# Exploring a minibinder for DNA polymerase III subunit chi

A tryptophan sits on a helix of the target, with acidic residues beside it and proline-bearing loops nearby. This is the site on the gammaproteobacterial DNA polymerase III subunit chi where a 76-residue minibinder is modelled to dock.

Target sequence: MNTNVMFYILEQEDTSADTLALVKLQACFQAAYYYRQNQSVFIYTQDQNQAHAIDELLWSFEPDSFVPHNLVGEGPKSGAAVEISWQRPMNRRPILINLTSTVPNFAHQFSQIVDFVPSDEQLKQLARERYKSYRQLGFKVDNQKINQTLNADQVADDAINK

Starting binder: YLEELEKRFVKVAGDDKFAVRNFSRLAKSVAEGKGNSKAKMLEQAQFIRDLVKNMPKELSELVDMLMDYIRKNIPN

Computed backbone of the complex, before any changes:
């Protein structure tokens, strides 16, 4: 299986803003994008608190459309189109959104991986390590800059098609 | 009214936390009347309708009542 990785590079003007909040919001936009393409999504989080935060944000982040989602273990038997967990997936899905500091050992199970480069320098260094790890696994890795704030309602998916 | 629908849904759905969470979230957003479009609310309701289709019929009936409320009372 040939796995592609896209790193979305977050540029933010207000460095005092919660960088992780911006990452969570962008993860929700990416999950919605793939959902609308009829592709199932697994959102992998660092811990349980982050998984619950994503679950709540997916419910509310867009006023005009609904993204069906569940925490793994709490949804219907086949799972909603978007599943969220801090643990390894229980089923196969084409799309991984990686919100953890490392590359999971199950990364090869996905055809497309979405990752982020936050504006914080320490988090950027962790993202560089993930970039290196994805390349060492033989994945094709690309990147795209996103020039928007936490309050912007914009989907950054143009690089996927071009 | 919306609170009564929610109480009835929770009673019948019992331990199905996913169904309860989805219905309660929708009922709350309908009661508050902001932030979500009518189209989004109806999408959510249809999702719940499909979710409970193999569960006791009262759940489907309660979702239909909430959908009817949304159609009549929420502006486009």
């Amino acid at each position: 299986m040939n796995t592609n990785v896209m790193f979305y590079i977050l540029e933010q003007e207000d460095t005092s803003a919660d960088t992780l909040a911006l990452v969570k919001l962008q993860a929700c936009f990416q999950a919605a994008y793939y959902y609308r393409q009829n592709q199932s999504v697994f959102i992998y989080t660092q811990d349980q608190n982050q998984a619950h935060a994503i679950d709540e944000l997916l419910w509310s982040f867009e006023p005009d459309s609904f993204v069906p989602h569940n925490l793994v273990g709490e949804g219907p038997k086949s799972g909603a189109a978007v599943e969220i967990s801090w643990q390894r997936p229980m089923n196969r899905r084409p799309i991984l959104i990686n919100l953890t500091s490392t590359v999971p050992n199950f990364a090869h199970q996905f055809s497309q991986i979405v990752d982020f480069v936050p504006s914080d320098e320490q988090l950027k260094q962790l993202a560089r390590e993930r970039y290196k790890s994805y390349r060492q696994l033989g994945f094709k890795v690309d990147n795209q800059k996103i020039n928007q704030t936490l309050n912007a309602d914009q989907v950054a998916d143009d690089a996927i098609n071009k | 009214y919306l609170e009564e629908l929610e109480k009835r849904f929770v009673k019948v759905a019992g331990d199905d936390k996913f169904a309860v969470r989805n219905f309660s979230r929708l009922a709350k957003s309908v009661a508050e009347g902001k932030g979500n479009s009518k189209a989004k609310m109806l999408e959510q309701a249809q999702f719940i309708r499909d979710l409970v289709k193999n569960m006791p019929k009262e759940l489907s009936e309660l979702v239909d009542m909430l959908m009817d409320y949304i159609r009549k009372n929420i502006p486009n």

The binder's second helix faces the tryptophan, W59, along with target D55, E56 and the loop from E74 to P76. Its third helix and the preceding loop meet the target stretch from E62 to P68. All structures and binding effects here come from computer modelling, with nothing measured in the laboratory. Each mutant is built from the current lead, the best binder so far, and compared with it.

## 1. R25→N

Problem: Binder R25, on helix 2, forms salt bridges with target D55 and E56 and lies against W59. What does R25→N do?

Solution: Predicted binding is greatly improved, and the mutant becomes the current lead. N25 keeps only the contact with target W59, which binder N22 now touches and Q44 leaves. Binder S37 gains a hydrogen bond to target D64. These contacts do not readily explain so large a gain.

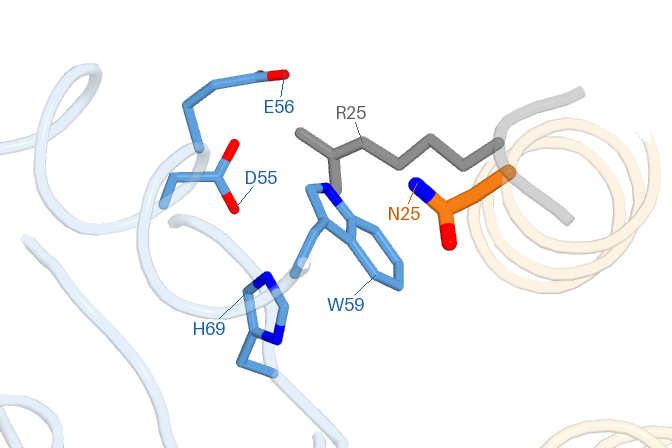
R25→N beside target D55, E56 and W59, with the old side chain gray, the new one orange and target residues blue. These views use one predicted model apiece and draw its polar contacts as dashes; only those that persist from model to model count as bonds in the text.

## 2. F18→I + Q44→V

Problem: Binder F18 on helix 2 covers target N70, G75, P76 and A80, while Q44 on helix 3 touches target F66. How does F18→I + Q44→V fare?

Solution: It ranks far worse. I18 reaches target E74 but loses P76 and A80, while V44 touches target W59 and F66. A branched side chain may cover the loop less well than a ring, though either mutation could be responsible.

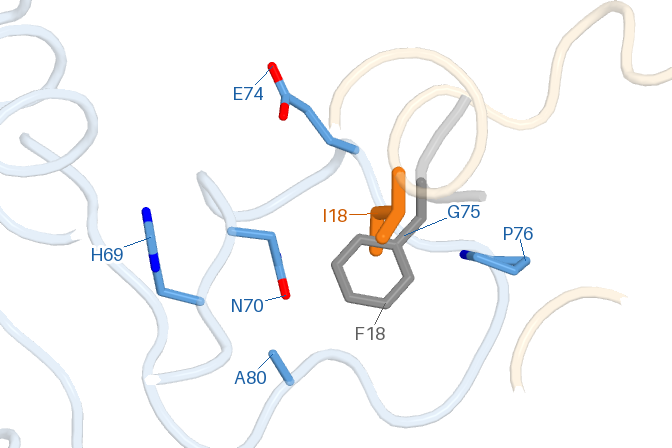
F18→I with target N70, E74, G75, P76 and A80.

## 3. N36→D + S37→T

Problem: In the binder loop, N36 grazes target W59, E62 and P63, and S37 hydrogen-bonds to target P63 and D64. What follows from N36→D + S37→T?

Solution: The pair is predicted to be severely damaging, and the binder cannot be placed reliably. Negative charge near an acidic loop or crowding by threonine could be the cause.

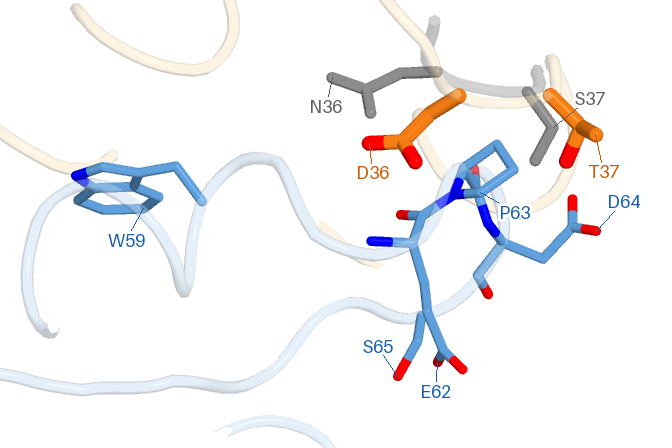
N36→D + S37→T laid onto the earlier pose, near target E62, P63 and D64.

## 4. N25→D

Problem: Binder N25 rests on target W59. Does N25→D matter?

Solution: Yes, it is expected to hurt. D25 still touches target W59, but its charge is probably unwelcome near the target's D55 and E56.

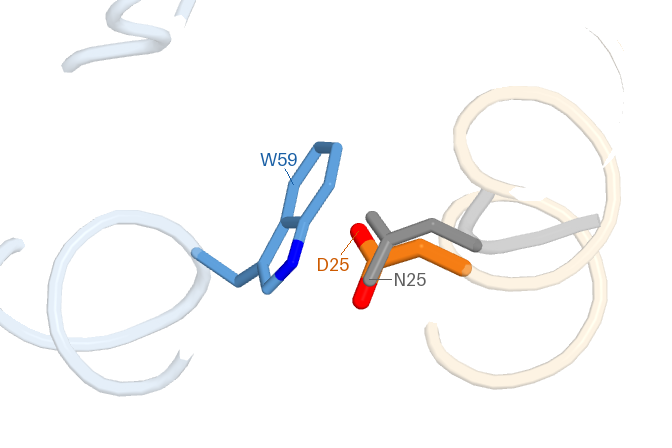
N25→D beside target W59.

## 5. R21→P

Problem: Binder R21, on helix 2, forms a salt bridge with target D55. What happens with R21→P?

Solution: Predicted binding is sharply reduced, with no dependable docking arrangement. Proline cannot form the salt bridge and, lacking a backbone NH, may also distort the helix.

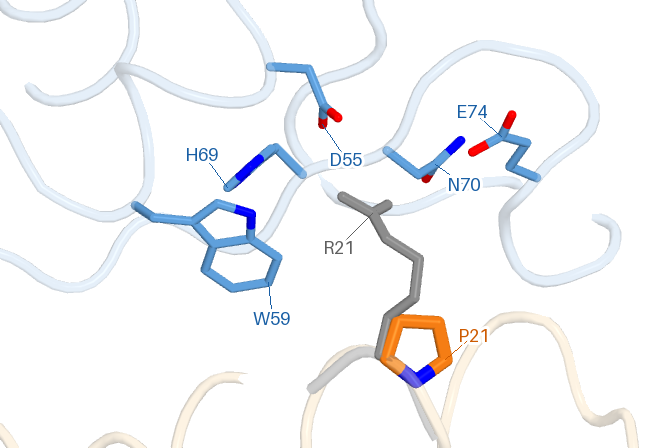
R21→P laid onto the earlier pose, near target D55, W59 and E74.

## 6. K40→L

Problem: Binder K40, on helix 3, hydrogen-bonds to the target backbone at W59 and E62 and lies along P63 to F66. What is the effect of K40→L?

Solution: It is predicted to impair binding greatly, and the binder's position becomes uncertain. Leucine's side chain cannot donate hydrogen bonds, so it probably leaves the target's backbone carbonyls without a partner.

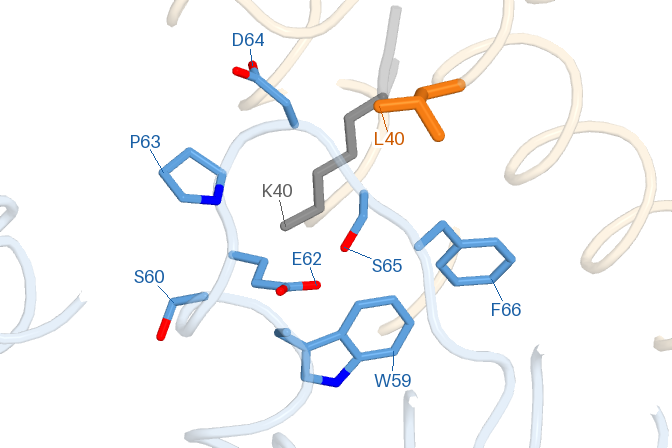
K40→L with target W59, E62, P63 and F66.

## 7. Q44→A

Problem: Binder Q44 leans on target F66. How does Q44→A compare?

Solution: It ranks worse. A44 still touches target F66, but the binder docks differently, suggesting that the longer side chain helps set its orientation.

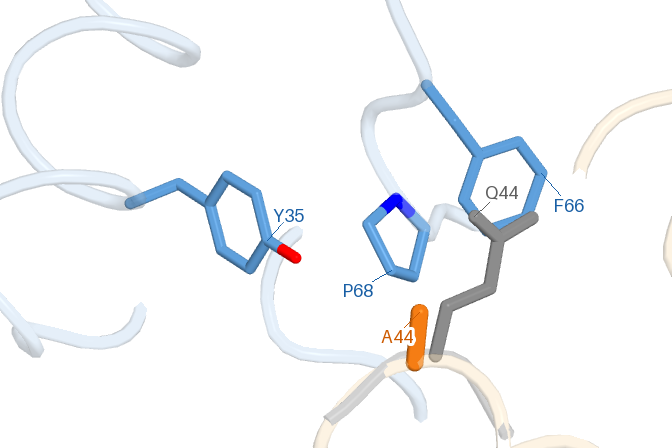
Q44→A near target Y35, F66 and P68, with the old binder laid onto the new pose.

## 8. F18→L + N36→W

Problem: Binder F18 contacts target N70, G75, P76 and A80, while binder N36 only brushes target W59, E62 and P63. What does F18→L + N36→W bring?

Solution: Predicted binding is reduced. W36 meets target W59 and binder E43 gains a hydrogen bond to the target F66 backbone. However, L18 loses target P76 and A80, and binder S37 loses its side-chain hydrogen bonds. Either loss might outweigh the gains.

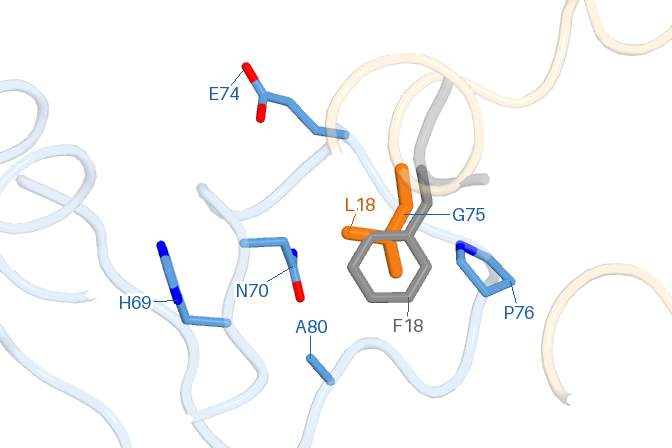
F18→L with target N70, G75, P76 and A80.

## 9. K17→E + S37→A

Problem: Binder K17, on helix 2, just reaches target E74, and binder S37 hydrogen-bonds to target P63 and D64. Where does K17→E + S37→A rank?

Solution: It ranks worse. E17 puts a negative charge beside target E74, and A37 keeps only the bond between its backbone and that of target P63. Repulsion and the missing hydroxyl are both plausible costs.

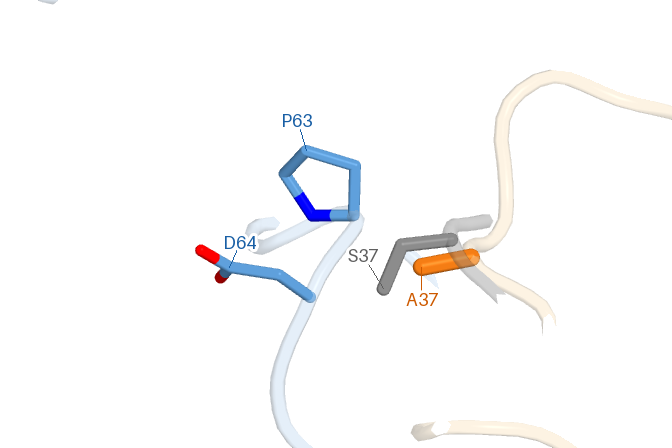
S37→A beside target P63 and D64.

## 10. K40→H + L51→Y

Problem: Binder K40 hydrogen-bonds to the target backbone at W59 and E62, while L51, further along helix 3, makes no lasting contact. What comes of K40→H + L51→Y?

Solution: The pair is expected to help, and it joins N25 in the current lead. H40 hydrogen-bonds to the target backbone at W59 and S65, and Y51 settles against target G75 and P76. Histidine seems to preserve lysine's polar role while tyrosine widens the interface, but this mutant cannot separate their effects.

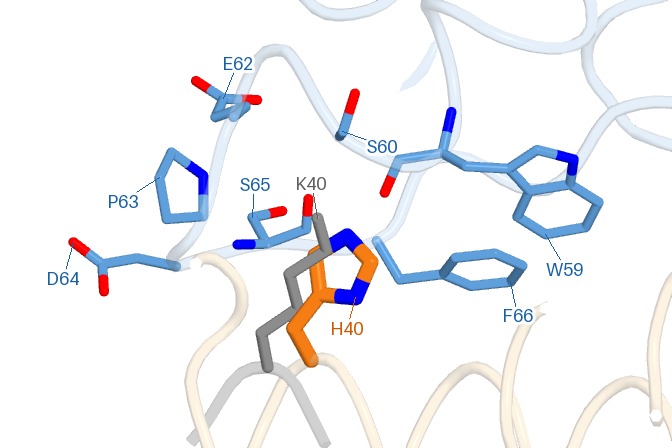
K40→H with target W59, E62, S65 and F66.

## 11. N25→R + H40→K + F47→H

Problem: Binder N25 touches target W59, H40 bonds to the target backbone at W59 and S65, and F47 on helix 3 covers target F66, P68, P76 and A80. How does N25→R + H40→K + F47→H fare?

Solution: The trio is predicted to be advantageous and becomes the current lead. R25 pairs with target D55 and E56, though binder R21 loses its salt bridge. K40 bonds to the target backbone at W59 and E62, and H47 touches only target F66 and P68. Arginine ranks far below asparagine in the first mutant's comparison, so its value may depend on the surrounding sequence.

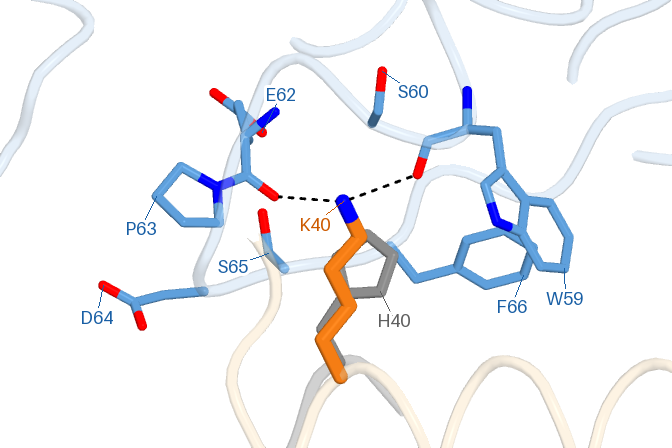
H40→K with target W59, E62, S65 and F66.

## 12. K17→S + H47→R

Problem: Binder K17 skims target E74, and binder H47 sits on target F66 and P68. What does K17→S + H47→R do?

Solution: It is expected to hurt badly, and no trustworthy complex emerges. A long, charged arginine may suit that nonpolar patch poorly, although the loss of K17 could contribute.

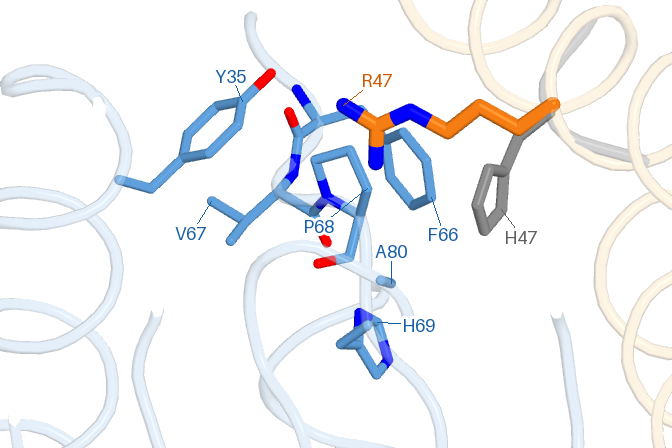
H47→R laid onto the earlier pose, near target F66, P68 and A80.

## 13. H47→F

Problem: With binder H47 still against target F66 and P68, what is the effect of H47→F?

Solution: Predicted binding is improved, making this the current lead. F47 adds target A80 to those contacts, and binder R21 regains its salt bridge to target D55. The larger, nonpolar ring probably matches the patch better.

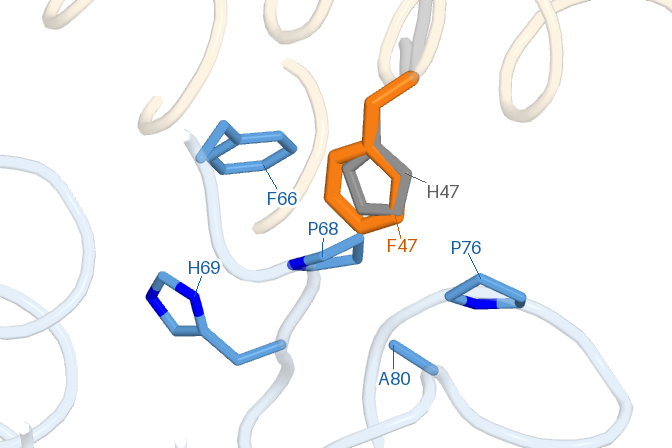
H47→F with target F66, P68 and A80.

## 14. K17→A + Q44→K + Y51→H

Problem: Binder K17 grazes target E74, Q44 touches target W59 and F66 and bonds to the W59 backbone, and Y51 covers target G75 and P76. How does K17→A + Q44→K + Y51→H compare?

Solution: It ranks far worse. A17 and K44 keep their predecessors' contacts, but H51 loses target P76, and binder S37 and K40 lose hydrogen bonds to the target backbone. A second lysine may disturb nearby K40, or the smaller ring at 51 may cover too little.

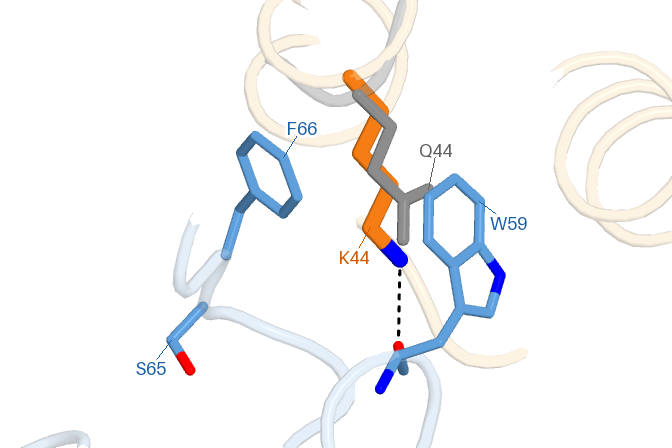
Q44→K with target W59, S65 and F66.

## 15. R21→M + G35→M

Problem: Binder R21 forms salt bridges with target D55 and E74, and G35 in the binder loop scarcely meets target P63. What follows from R21→M + G35→M?

Solution: The pair is predicted to impair binding severely. The binder shifts, with M21 touching target W59 and M35 reaching target R36 and S65. Both salt bridges at position 21 vanish, as does the one from binder R25 to target D55. Lost charge pairing is a likely cost, and replacing glycine may also strain the loop.

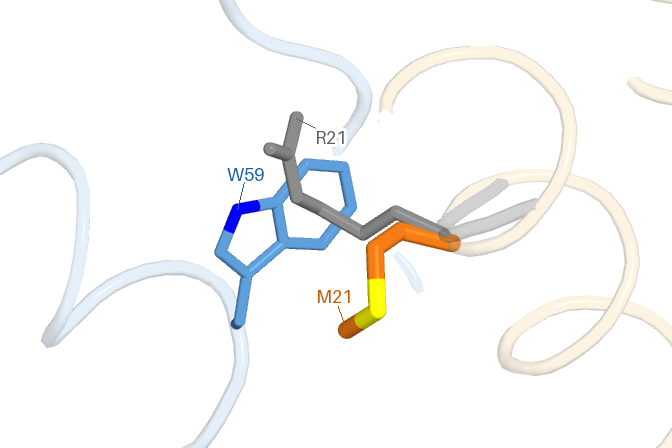
R21→M beside target W59, with the old binder laid onto the new pose.

## 16. R25→A

Problem: Binder R25 pairs with target D55 and E56 and rests on W59. What happens with R25→A?

Solution: Predicted binding is greatly reduced. A25 retains only target W59, and binder Q44 loses its hydrogen bond to that residue's backbone, though others form nearby. Missing salt bridges cannot be the whole explanation, since N25 also lacks them. Alanine may be too small and nonpolar to replace either residue.

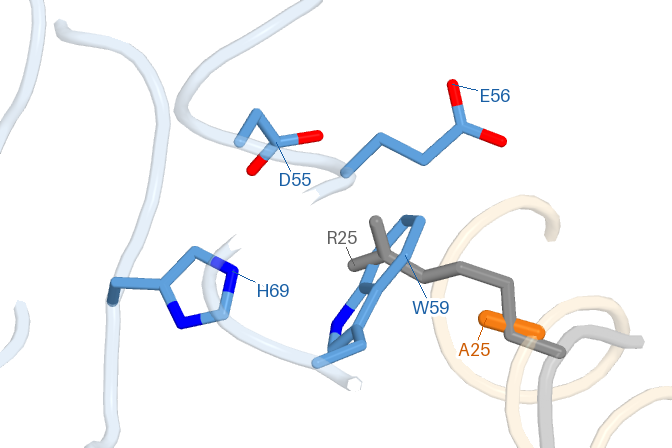
R25→A with target D55, E56 and W59.

## The resulting design

The best design overall is mutant 13: YLEELEKRFVKVAGDDKFAVRNFSRLAKSVAEGKGNSKAKMLEQAQFIRDYVKNMPKELSELVDMLMDYIRKNIPN

It ranks far better than the starting binder yet differs from it only by L51→Y. That comparison isolates the tyrosine, whose predicted benefit probably comes from covering target G75 and P76.

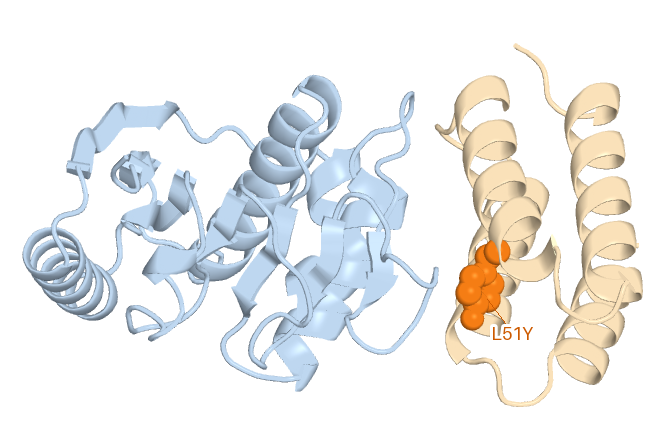
The final complex, with the target pale blue, the binder pale orange and the L51→Y side chain as orange spheres.

## What does this target want?

The predictions favor large aromatic side chains against the target's loops: binder F18 and Y51 over target G75 and P76, and F47 over target F66 and P68. Along the target stretch from W59 to F66, they favor hydrogen-bond donors, namely binder S37, Q44 and lysine at 40, where histidine also appears workable. Near the target's acidic D55, E56 and E74, they favor arginine at binder position 21 and, depending on context, arginine or asparagine at 25.

Single mutations argue against proline at binder position 21, aspartate or alanine at 25, leucine at 40, alanine at 44 and histidine at 47. Aliphatic replacements at 18, acids at 17 or 36, and positive charges at 44 or 47 also look unfavorable, but with less certainty because each appears only alongside other mutations.